Designing a minibinder against an EVE domain-containing protein

The target was an EVE domain-containing protein from Bacteroidota, possibly just one domain of it.

Target sequence: MCSMHSGAHNLEHLTKHASLAVGVRRSELREGDVLMLYTRNSVYTARFLGKGRFAVTGGWFDLNTGSPDEIAITGSTWGGKCIHRELVASPGMRVEFGNRVVTSVLQRVVRIPATLLN

Starting binder: MKKSSEGSIRLLLRFDMKLIIDGKETENEVEVDLELDENGEIEIYNLIIRDRKTGKEISYLDYPDKIEKIFEDNPSLVDTIEKNLEEALSQQ

Predicted starting complex, target first:
């Protein structure tokens, strides 16, 4: 299935608004980068391992026995039906992990490049 | 000069829908991996239908003929995808 035409003005306008969201994009990450994801209640630490995989601690992962060693980040969402796949994390949005765990709204996102950790 | 790749976004859309599959009404999660360009045009890369009761999945990449049959048997599916996408993006 290739293309579908929407109602003219709504999706065009909504696409522009969604494309302007700021945050850490998947294409920006390098192996060994660390993301600090601040929510109101917790901090998640996600180290990028390459190939779309992260080592994550904090939040839900601290509360659950046998937290996964490695997990994908599906993308960022405003809490609805739709996930922006290129945004790994964005202030004002939530992060969904590959196990469908979703954070509360992020207050702050910090990226620590791997080069600063060596 | 065109910049279509710069103006597009890649999205994963999920919504619930009752579908007629193999002659039976089923309750499903529909998951659509899509790209939305600057003109509001939708390109679908994959579609997965998950039966809510059994957990059984039917994906376009694995079962293209079966997904095409489901579109034929559920003519509202195309409009439902568009409607849910508009709703999801308008709540930002």
């Amino acid at each position: 299935m290739c293309s579908m035409h929407s109602g003219a003005h709504n999706l065009e306008h909504l696409t522009k608004h969604a494309s302007l969201a700021v945050g850490v994009r998947r294409s920006e990450l390098r192996e060994g980068d660390v993301l600090m994801l601040y929510t109101r209640n917790s901090v998640y630490t996600a180290r990028f391992l390459g190939k779309g995989r992260f080592a994550v601690t904090g939040g839900w992962f601290d509360l659950n026995t046998g937290s996964p060693d490695e997990i994908a980040i599906t993308g960022s969402t405003w809490g609805g039906k739709c996930i922006h796949r290129e945004l790994v994390a964005s202030p004002g949005m939530r992060v969904e992990f590959g196990n469908r765990v979703v954070t509360s709204v992020l207050q702050r996102v910090v990226r620590i490049p791997a080069t600063l950790l060596n | 000069m065109k910049k279509s790749s710069e103006g597009s976004i890649r999205l994963l859309l999920r919504f619930d829908m009752k579908l007629i599959i193999d002659g039976k009404e089923t309750e499903n999660e529909v998951e659509v991996d899509l790209e939305l360009d600057e003109n509001g045009e939708i390109e679908i890369y994959n579609l997965i239908i998950r039966d809510r009761k059994t957990g059984k999945e039917i994906s376009y990449l694995d079962y293209p003929d079966k997904i095409e049959k489901i579109f034929e048997d559920n003519p509202s599916l195309v409009d439902t995808i568009e409607k849910n996408l508009e709703e999801a993006l308008s709540q930002q």

Every structure and every change in binding described here was predicted, and none was measured.

With proline in place of the binder's Glu41 and alanine in place of Glu82, the first trial was expected to bind less tightly than the starting design, which remained the current lead. Both positions only grazed the target, before and after. Position 41 lay in the third strand, where proline, lacking a backbone NH, may have fitted poorly. The binder's Ile9 also lost contact with target His84.

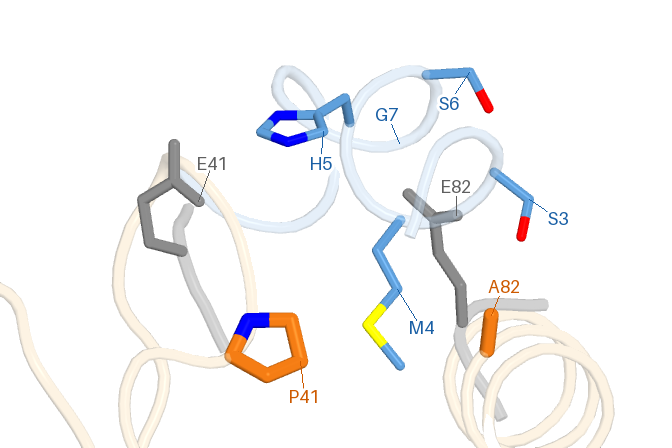
Proline for binder Glu41 and alanine for Glu82 near target Met4 and His5, with old side chains gray, new ones orange and target residues blue. In every panel, a dashed line is a polar contact in that particular model; the discussion ignores those that don't recur across predictions.

Predicted affinity following isoleucine in place of the binder's Glu29 and glutamine in place of Glu86 turned out lower. In the second strand, Glu29 had formed a salt bridge with target Arg100, which isoleucine could not replace. Gln86, in the second helix, still rested against target Leu11, so the missing salt bridge was the more visible suspect.

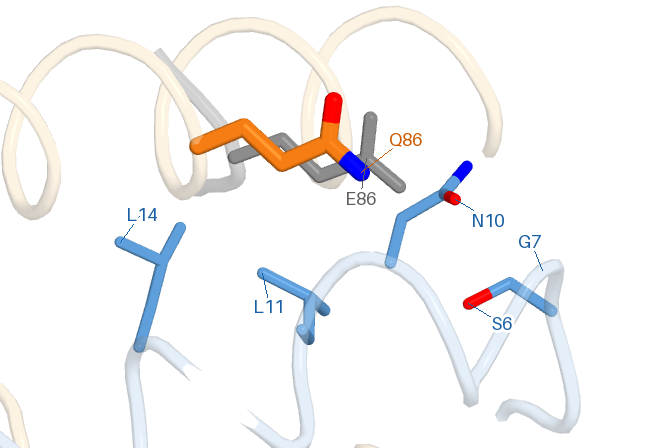
Glutamine for binder Glu86 near target Asn10 and Leu11.

Phenylalanine in place of the binder's Leu12, together with isoleucine in place of Glu43, made predicted binding much weaker. The first-strand phenylalanine kept leucine's backbone hydrogen bonding to target Ile83 and its packing against Ile83 and Arg85, and also reached Thr74. Ile43, in the third strand, merely brushed target Cys2. The binder's Leu36 lost target Leu11, hinting that the fit had shifted.

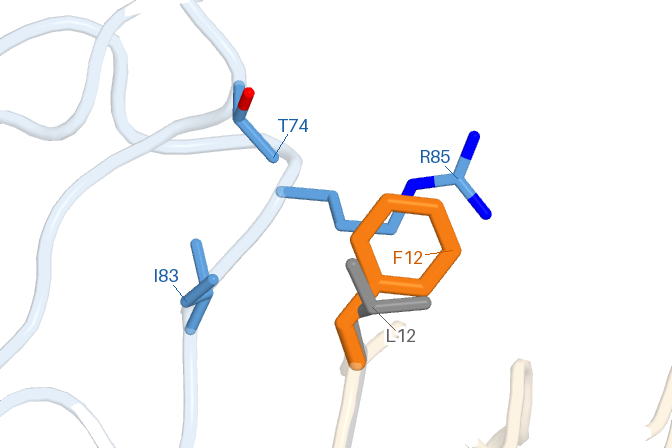
Phenylalanine for binder Leu12 beside target Thr74, Ile83 and Arg85.

With methionine in place of the binder's Arg14 and tyrosine in place of Gln92, binding was expected to be far less tight. Methionine kept the first strand's backbone bond to target Lys81 but gave up a salt bridge to target Glu96, and the bridge between binder Glu29 and target Arg100 vanished too. The C-terminal tyrosine added packing against target His17, Ala21 and Met93, which apparently could not compensate.

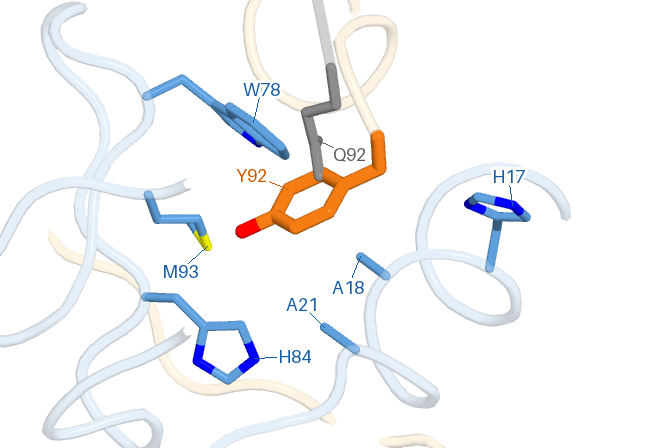
Tyrosine for binder Gln92 among target His17, Ala18, Ala21, Trp78 and Met93.

Predicted affinity following glycine in place of the binder's Leu11 and alanine in place of Gly40 was about unchanged, and neither substitution was kept. Removing the first-strand leucine sacrificed packing against target Cys82 and His84. However, Ala40 in the third strand settled against target Glu12, and binder Leu13 picked up target Cys82, so gains may have offset losses.

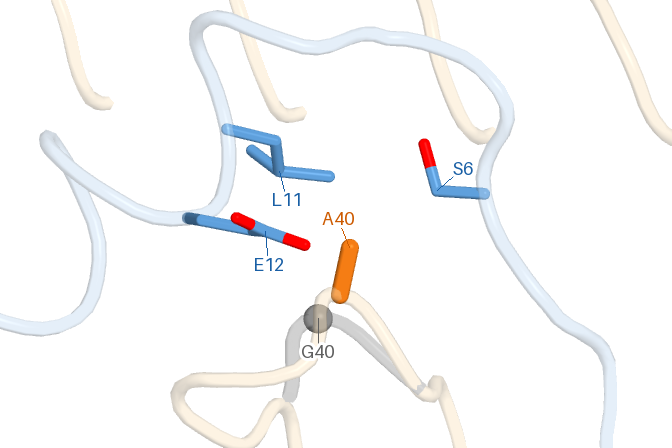
Alanine for binder Gly40 near target Leu11 and Glu12.

Leucine in place of the binder's Arg10, along with serine in place of Ala88, made predicted binding stronger, and this design became the current lead. Arg10, in the first strand, had held its positive charge close to target Arg85. Leucine preserved the backbone bonding to that residue and plausibly relieved the repulsion. Ser88, in the second helix, touched target Cys82 more lightly than alanine had, though its share of the gain could not be separated.

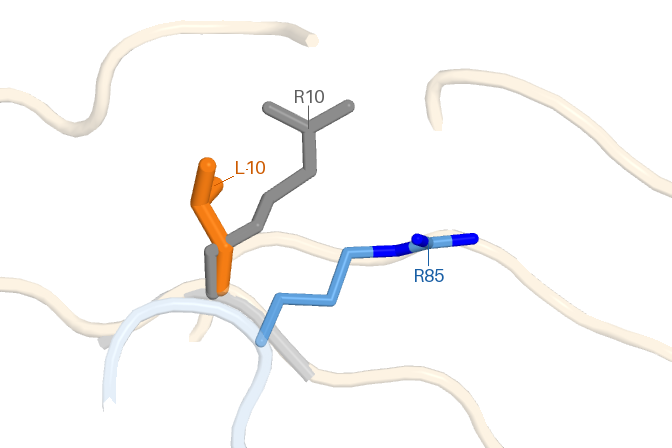
Leucine for binder Arg10 beside target Arg85.

With proline in place of the binder's Ser4 and aspartate in place of Tyr63, binding was expected to be tighter again, and both were carried into the current lead. Neither loop position had a lasting contact with the target before or after, so any effect was probably indirect. The binder's Arg14 gained a hydrogen bond to the backbone of target Gly80 and packing against Lys81, while binder Arg50 no longer sat near the like-charged target Arg100.

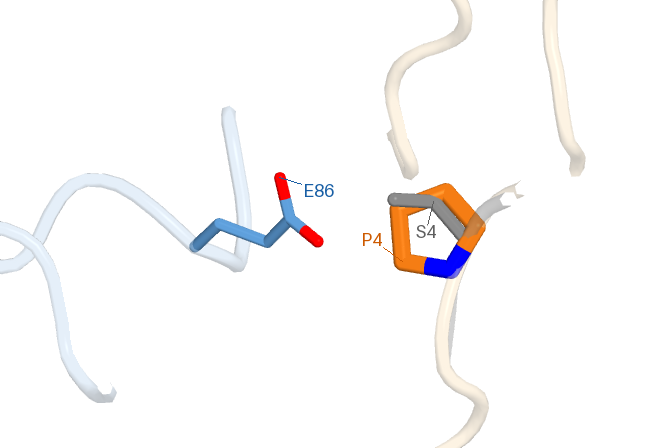
Proline for binder Ser4 near target Glu86.

Predicted affinity following lysine in place of the binder's Glu72 and alanine in place of Glu86 fell below that of the current lead. Position 72, in the first helix, stayed clear of the target. Ala86 met target His9 instead of Leu11, and binder Arg14 lost its newly gained contacts with target Gly80 and Lys81, suggesting a disturbance beyond the substituted sites.

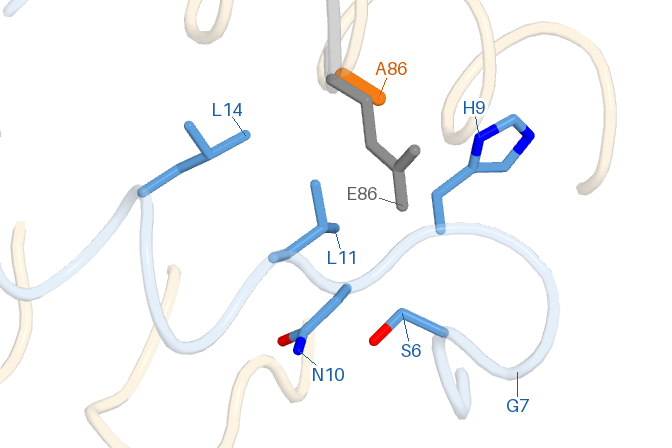
Alanine for binder Glu86 near target His9 and Leu11.

Histidine in place of the binder's Arg14, paired with arginine in place of Glu38, made predicted binding much weaker. Shorter and mostly neutral, histidine stayed against target Lys81 but lost the salt bridge to Glu96 and the hydrogen bond to Gly80. Loop position 38 only skimmed the target with either side chain, which pointed to the loss of Arg14 as the likelier cause.

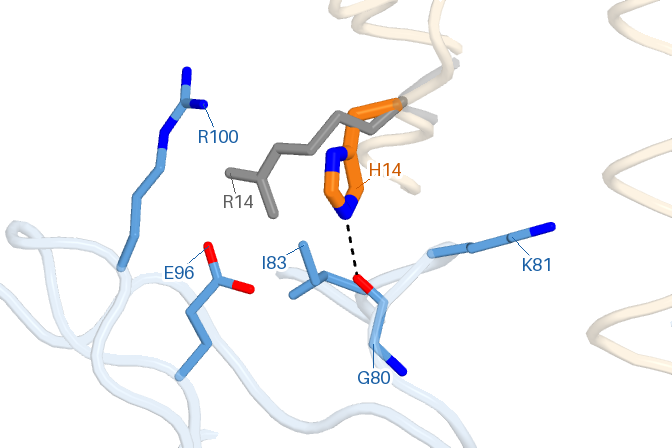
Histidine for binder Arg14 among target Gly80, Lys81, Glu96 and Arg100.

With tyrosine in place of the binder's Leu85 and glutamine in place of Ser88, binding was expected to be far less tight. Both larger side chains in the second helix found partners, tyrosine on target Leu11 and glutamine on target Lys81 and Cys82. Yet binder Ile9 and Leu36 both lost target Thr15, and Ile9 lost target Ser19, as though the added bulk had displaced the target's helix.

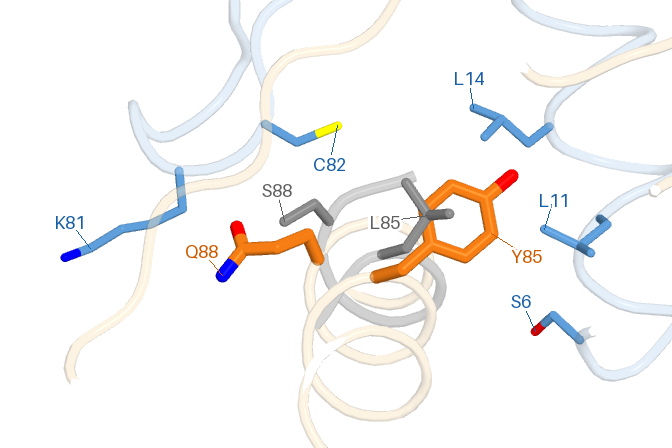
Tyrosine for binder Leu85 and glutamine for Ser88 near target Leu11, Lys81 and Cys82.

Predicted affinity following serine in place of the binder's Pro4 and leucine in place of Glu86 came out lower. The restored serine hydrogen-bonded to target Glu86, and the leucine lay against target Asn10 and Leu11, but binder Arg14 again lost its bond to target Gly80 and its packing on Lys81. Glutamine, alanine and leucine at binder position 86 had all accompanied weaker predictions, although none was tried alone.

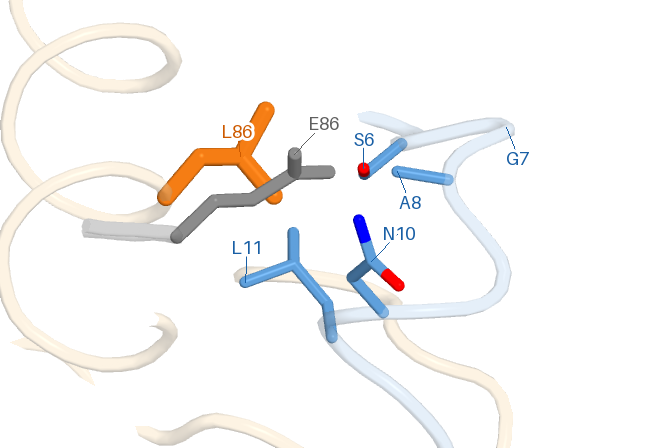
Leucine for binder Glu86 beside target Asn10 and Leu11.

Leucine in place of the binder's Ile9, with alanine in place of Val78, made little difference to predicted binding, and the current lead stood. The first-strand leucine covered target Thr15, Ser19 and His84 as isoleucine had, and added Ala18. Ala78, in the second helix, still reached target Met4. These conservative substitutions seemed to preserve the fit.

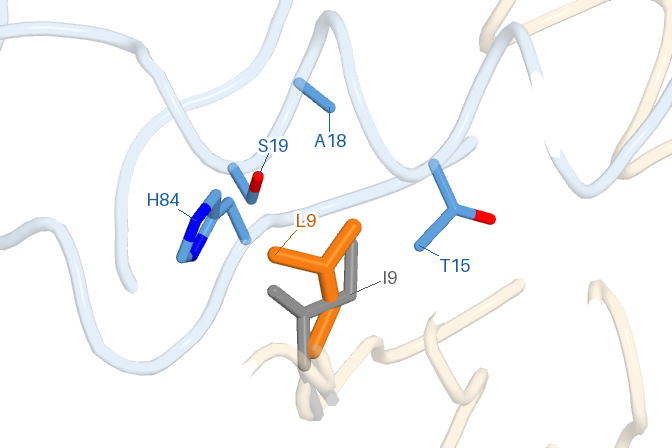
Leucine for binder Ile9 against target Thr15, Ala18, Ser19 and His84.

With glutamine in place of the binder's Met1 and tryptophan in place of Glu43, binding was expected to be about as tight, and neither was adopted. The N-terminal glutamine retained target Arg26 but let go of Arg85 and Glu86, while tryptophan lay against target Met1 as glutamate had. Contacts involving chain ends, which are often mobile, may have counted for little.

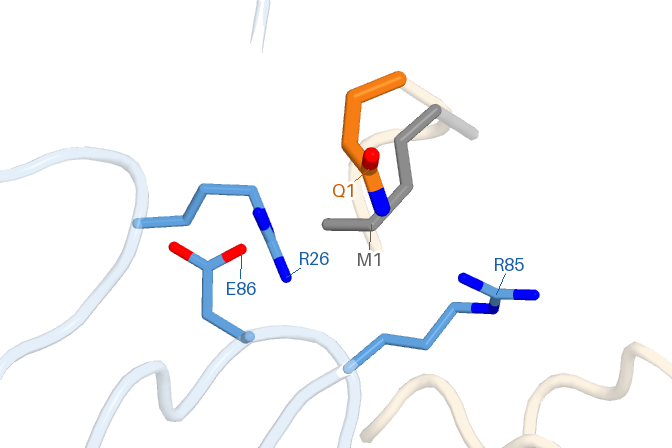
Glutamine for binder Met1 near target Arg26, Arg85 and Glu86.

Predicted affinity following aspartate in place of the binder's Glu31 and phenylalanine in place of Leu85 turned out much lower. Aspartate kept the second strand's negative charge but, being shorter, lost the salt bridge to target Arg100. Phenylalanine touched target Ser6 and Leu11, while binder Ile9 slipped off target Thr15 and Ser19, just as it had with tyrosine at 85. Either substitution could have been costly.

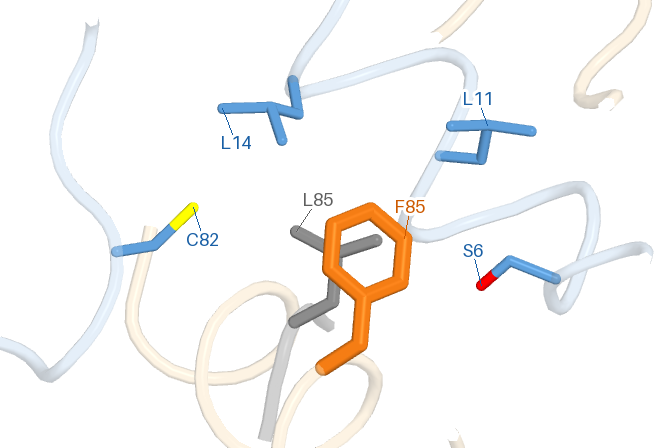
Phenylalanine for binder Leu85 near target Ser6 and Leu11.

Glutamine in place of the binder's Met1, this time with lysine in place of Glu41, left predicted binding much the same and the current lead in place. Gln1 made no lasting contact, and Lys41 leaned on target His5 despite the reversed charge. Binder Arg14 lost its bond to target Gly80 and its packing on Lys81 here too, so those losses alone could not explain the earlier declines.

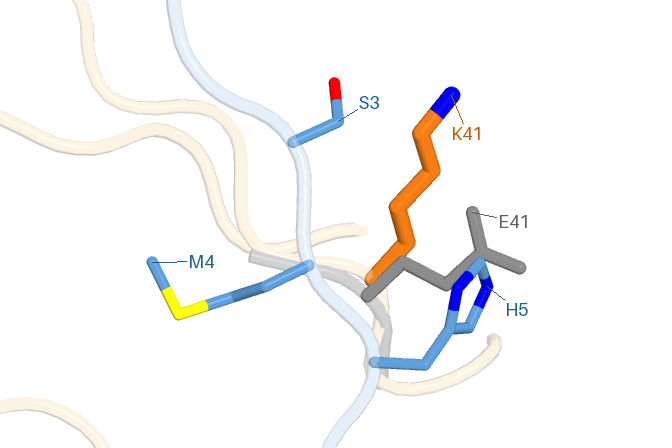
Lysine for binder Glu41 beside target His5.

With valine in place of the binder's Leu13 and glutamine in place of Arg14, binding was expected to be far less tight. The smaller valine lost the first strand's contact there with target Cys82. Glutamine hydrogen-bonded to target Glu96 but offered no charge, and binder Glu29 lost its bridge to target Arg100. Every replacement of Arg14 had removed the Glu96 salt bridge and accompanied a large predicted decline, suggesting that the charge mattered.

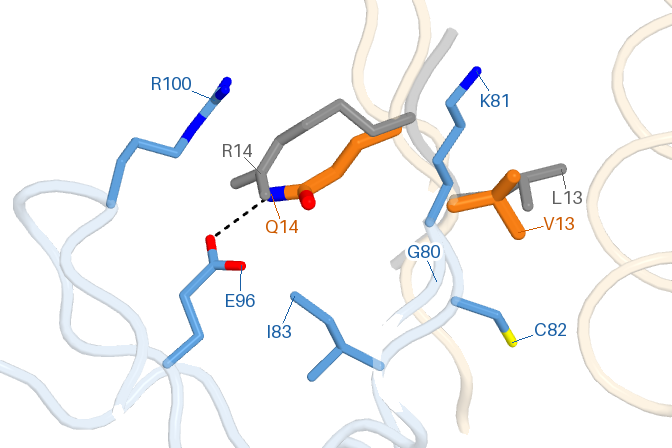
Valine for binder Leu13 and glutamine for Arg14 near target Lys81, Cys82, Glu96 and Arg100.

Predicted affinity following valine in place of the binder's Leu12 and phenylalanine in place of Leu89 was lower. Valine retained leucine's contacts with target Ile83 and Arg85. In the second helix, phenylalanine kept target Leu14 but traded Trp78 for His17 and Ala18, and binder Ile9 lost target Ser19. These changes did not single out a cause.

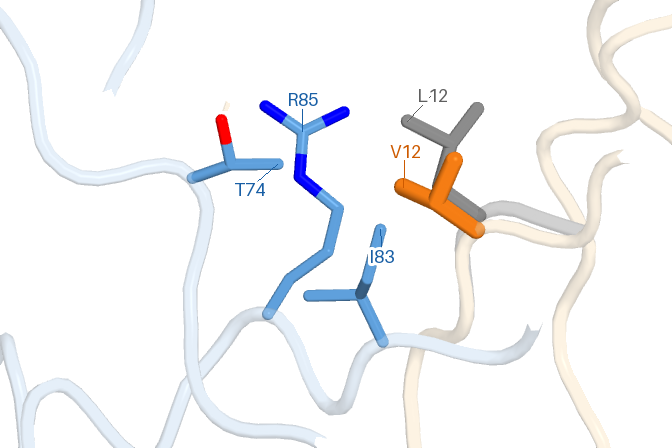
Valine for binder Leu12 beside target Ile83 and Arg85.

Methionine in place of both the binder's Leu36 and Val78 made predicted binding weaker. Met36, in the second strand, added target Leu11 to its contact with Thr15. Met78 stayed against target Met4, but binder Ile42 lost its packing there. Since alanine had been tolerated at 78, the longer side chain may have crowded this site.

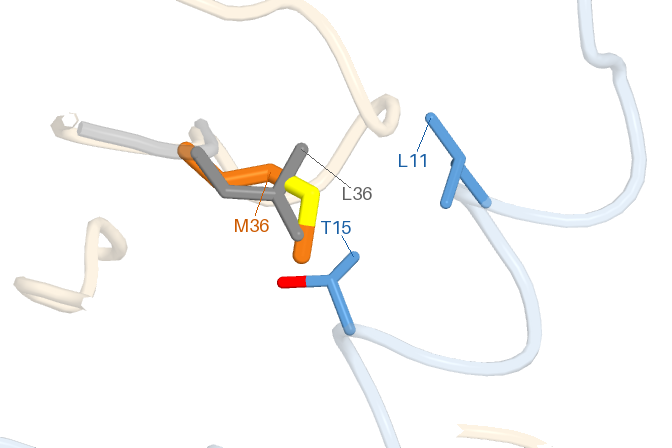
Methionine for binder Leu36 against target Leu11 and Thr15.

The best design overall was therefore the one from the seventh trial, carrying Pro4, Leu10, Asp63 and Ser88. It was predicted to bind far better than the starting design, with a confidently modelled interface.

Final binder: MKKPSEGSILLLLRFDMKLIIDGKETENEVEVDLELDENGEIEIYNLIIRDRKTGKEISYLDDPDKIEKIFEDNPSLVDTIEKNLEESLSQQ

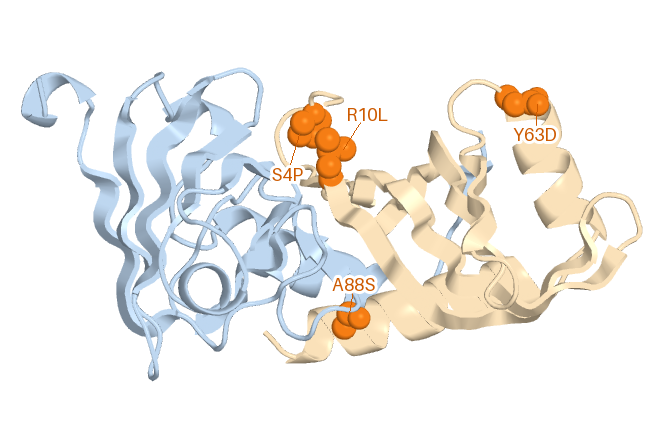
The final complex, with the target pale blue, the binder pale orange and side chains that differ from the start as orange spheres.

The predictions favored a binder that paired its backbone with the target in two places: binder positions 10, 12 and 14 with target Arg85, Ile83 and Lys81, and binder Ile42 and Ile44 with target Met4 and Cys2. Around the first pairing, they favored complementary charges, with arginine at binder position 14 for target Glu96, glutamates at 29 and 31 for target Arg100, and Asp33 with an uncharged position 10 for target Arg85.

For packing, they favored aliphatic side chains of moderate size: isoleucine or leucine at binder position 9, and leucine at 12, 13, 36, 85 and 89. Small residues at 78 and 88 and glutamate at 86 also fared well. Because substitutions always came in pairs, each preference remained an inference. The clearest things to avoid were replacing binder Arg14, removing or shortening the glutamates facing target Arg100, and putting aromatic rings at binder positions 12 or 85, where extra bulk accompanied much weaker predicted binding.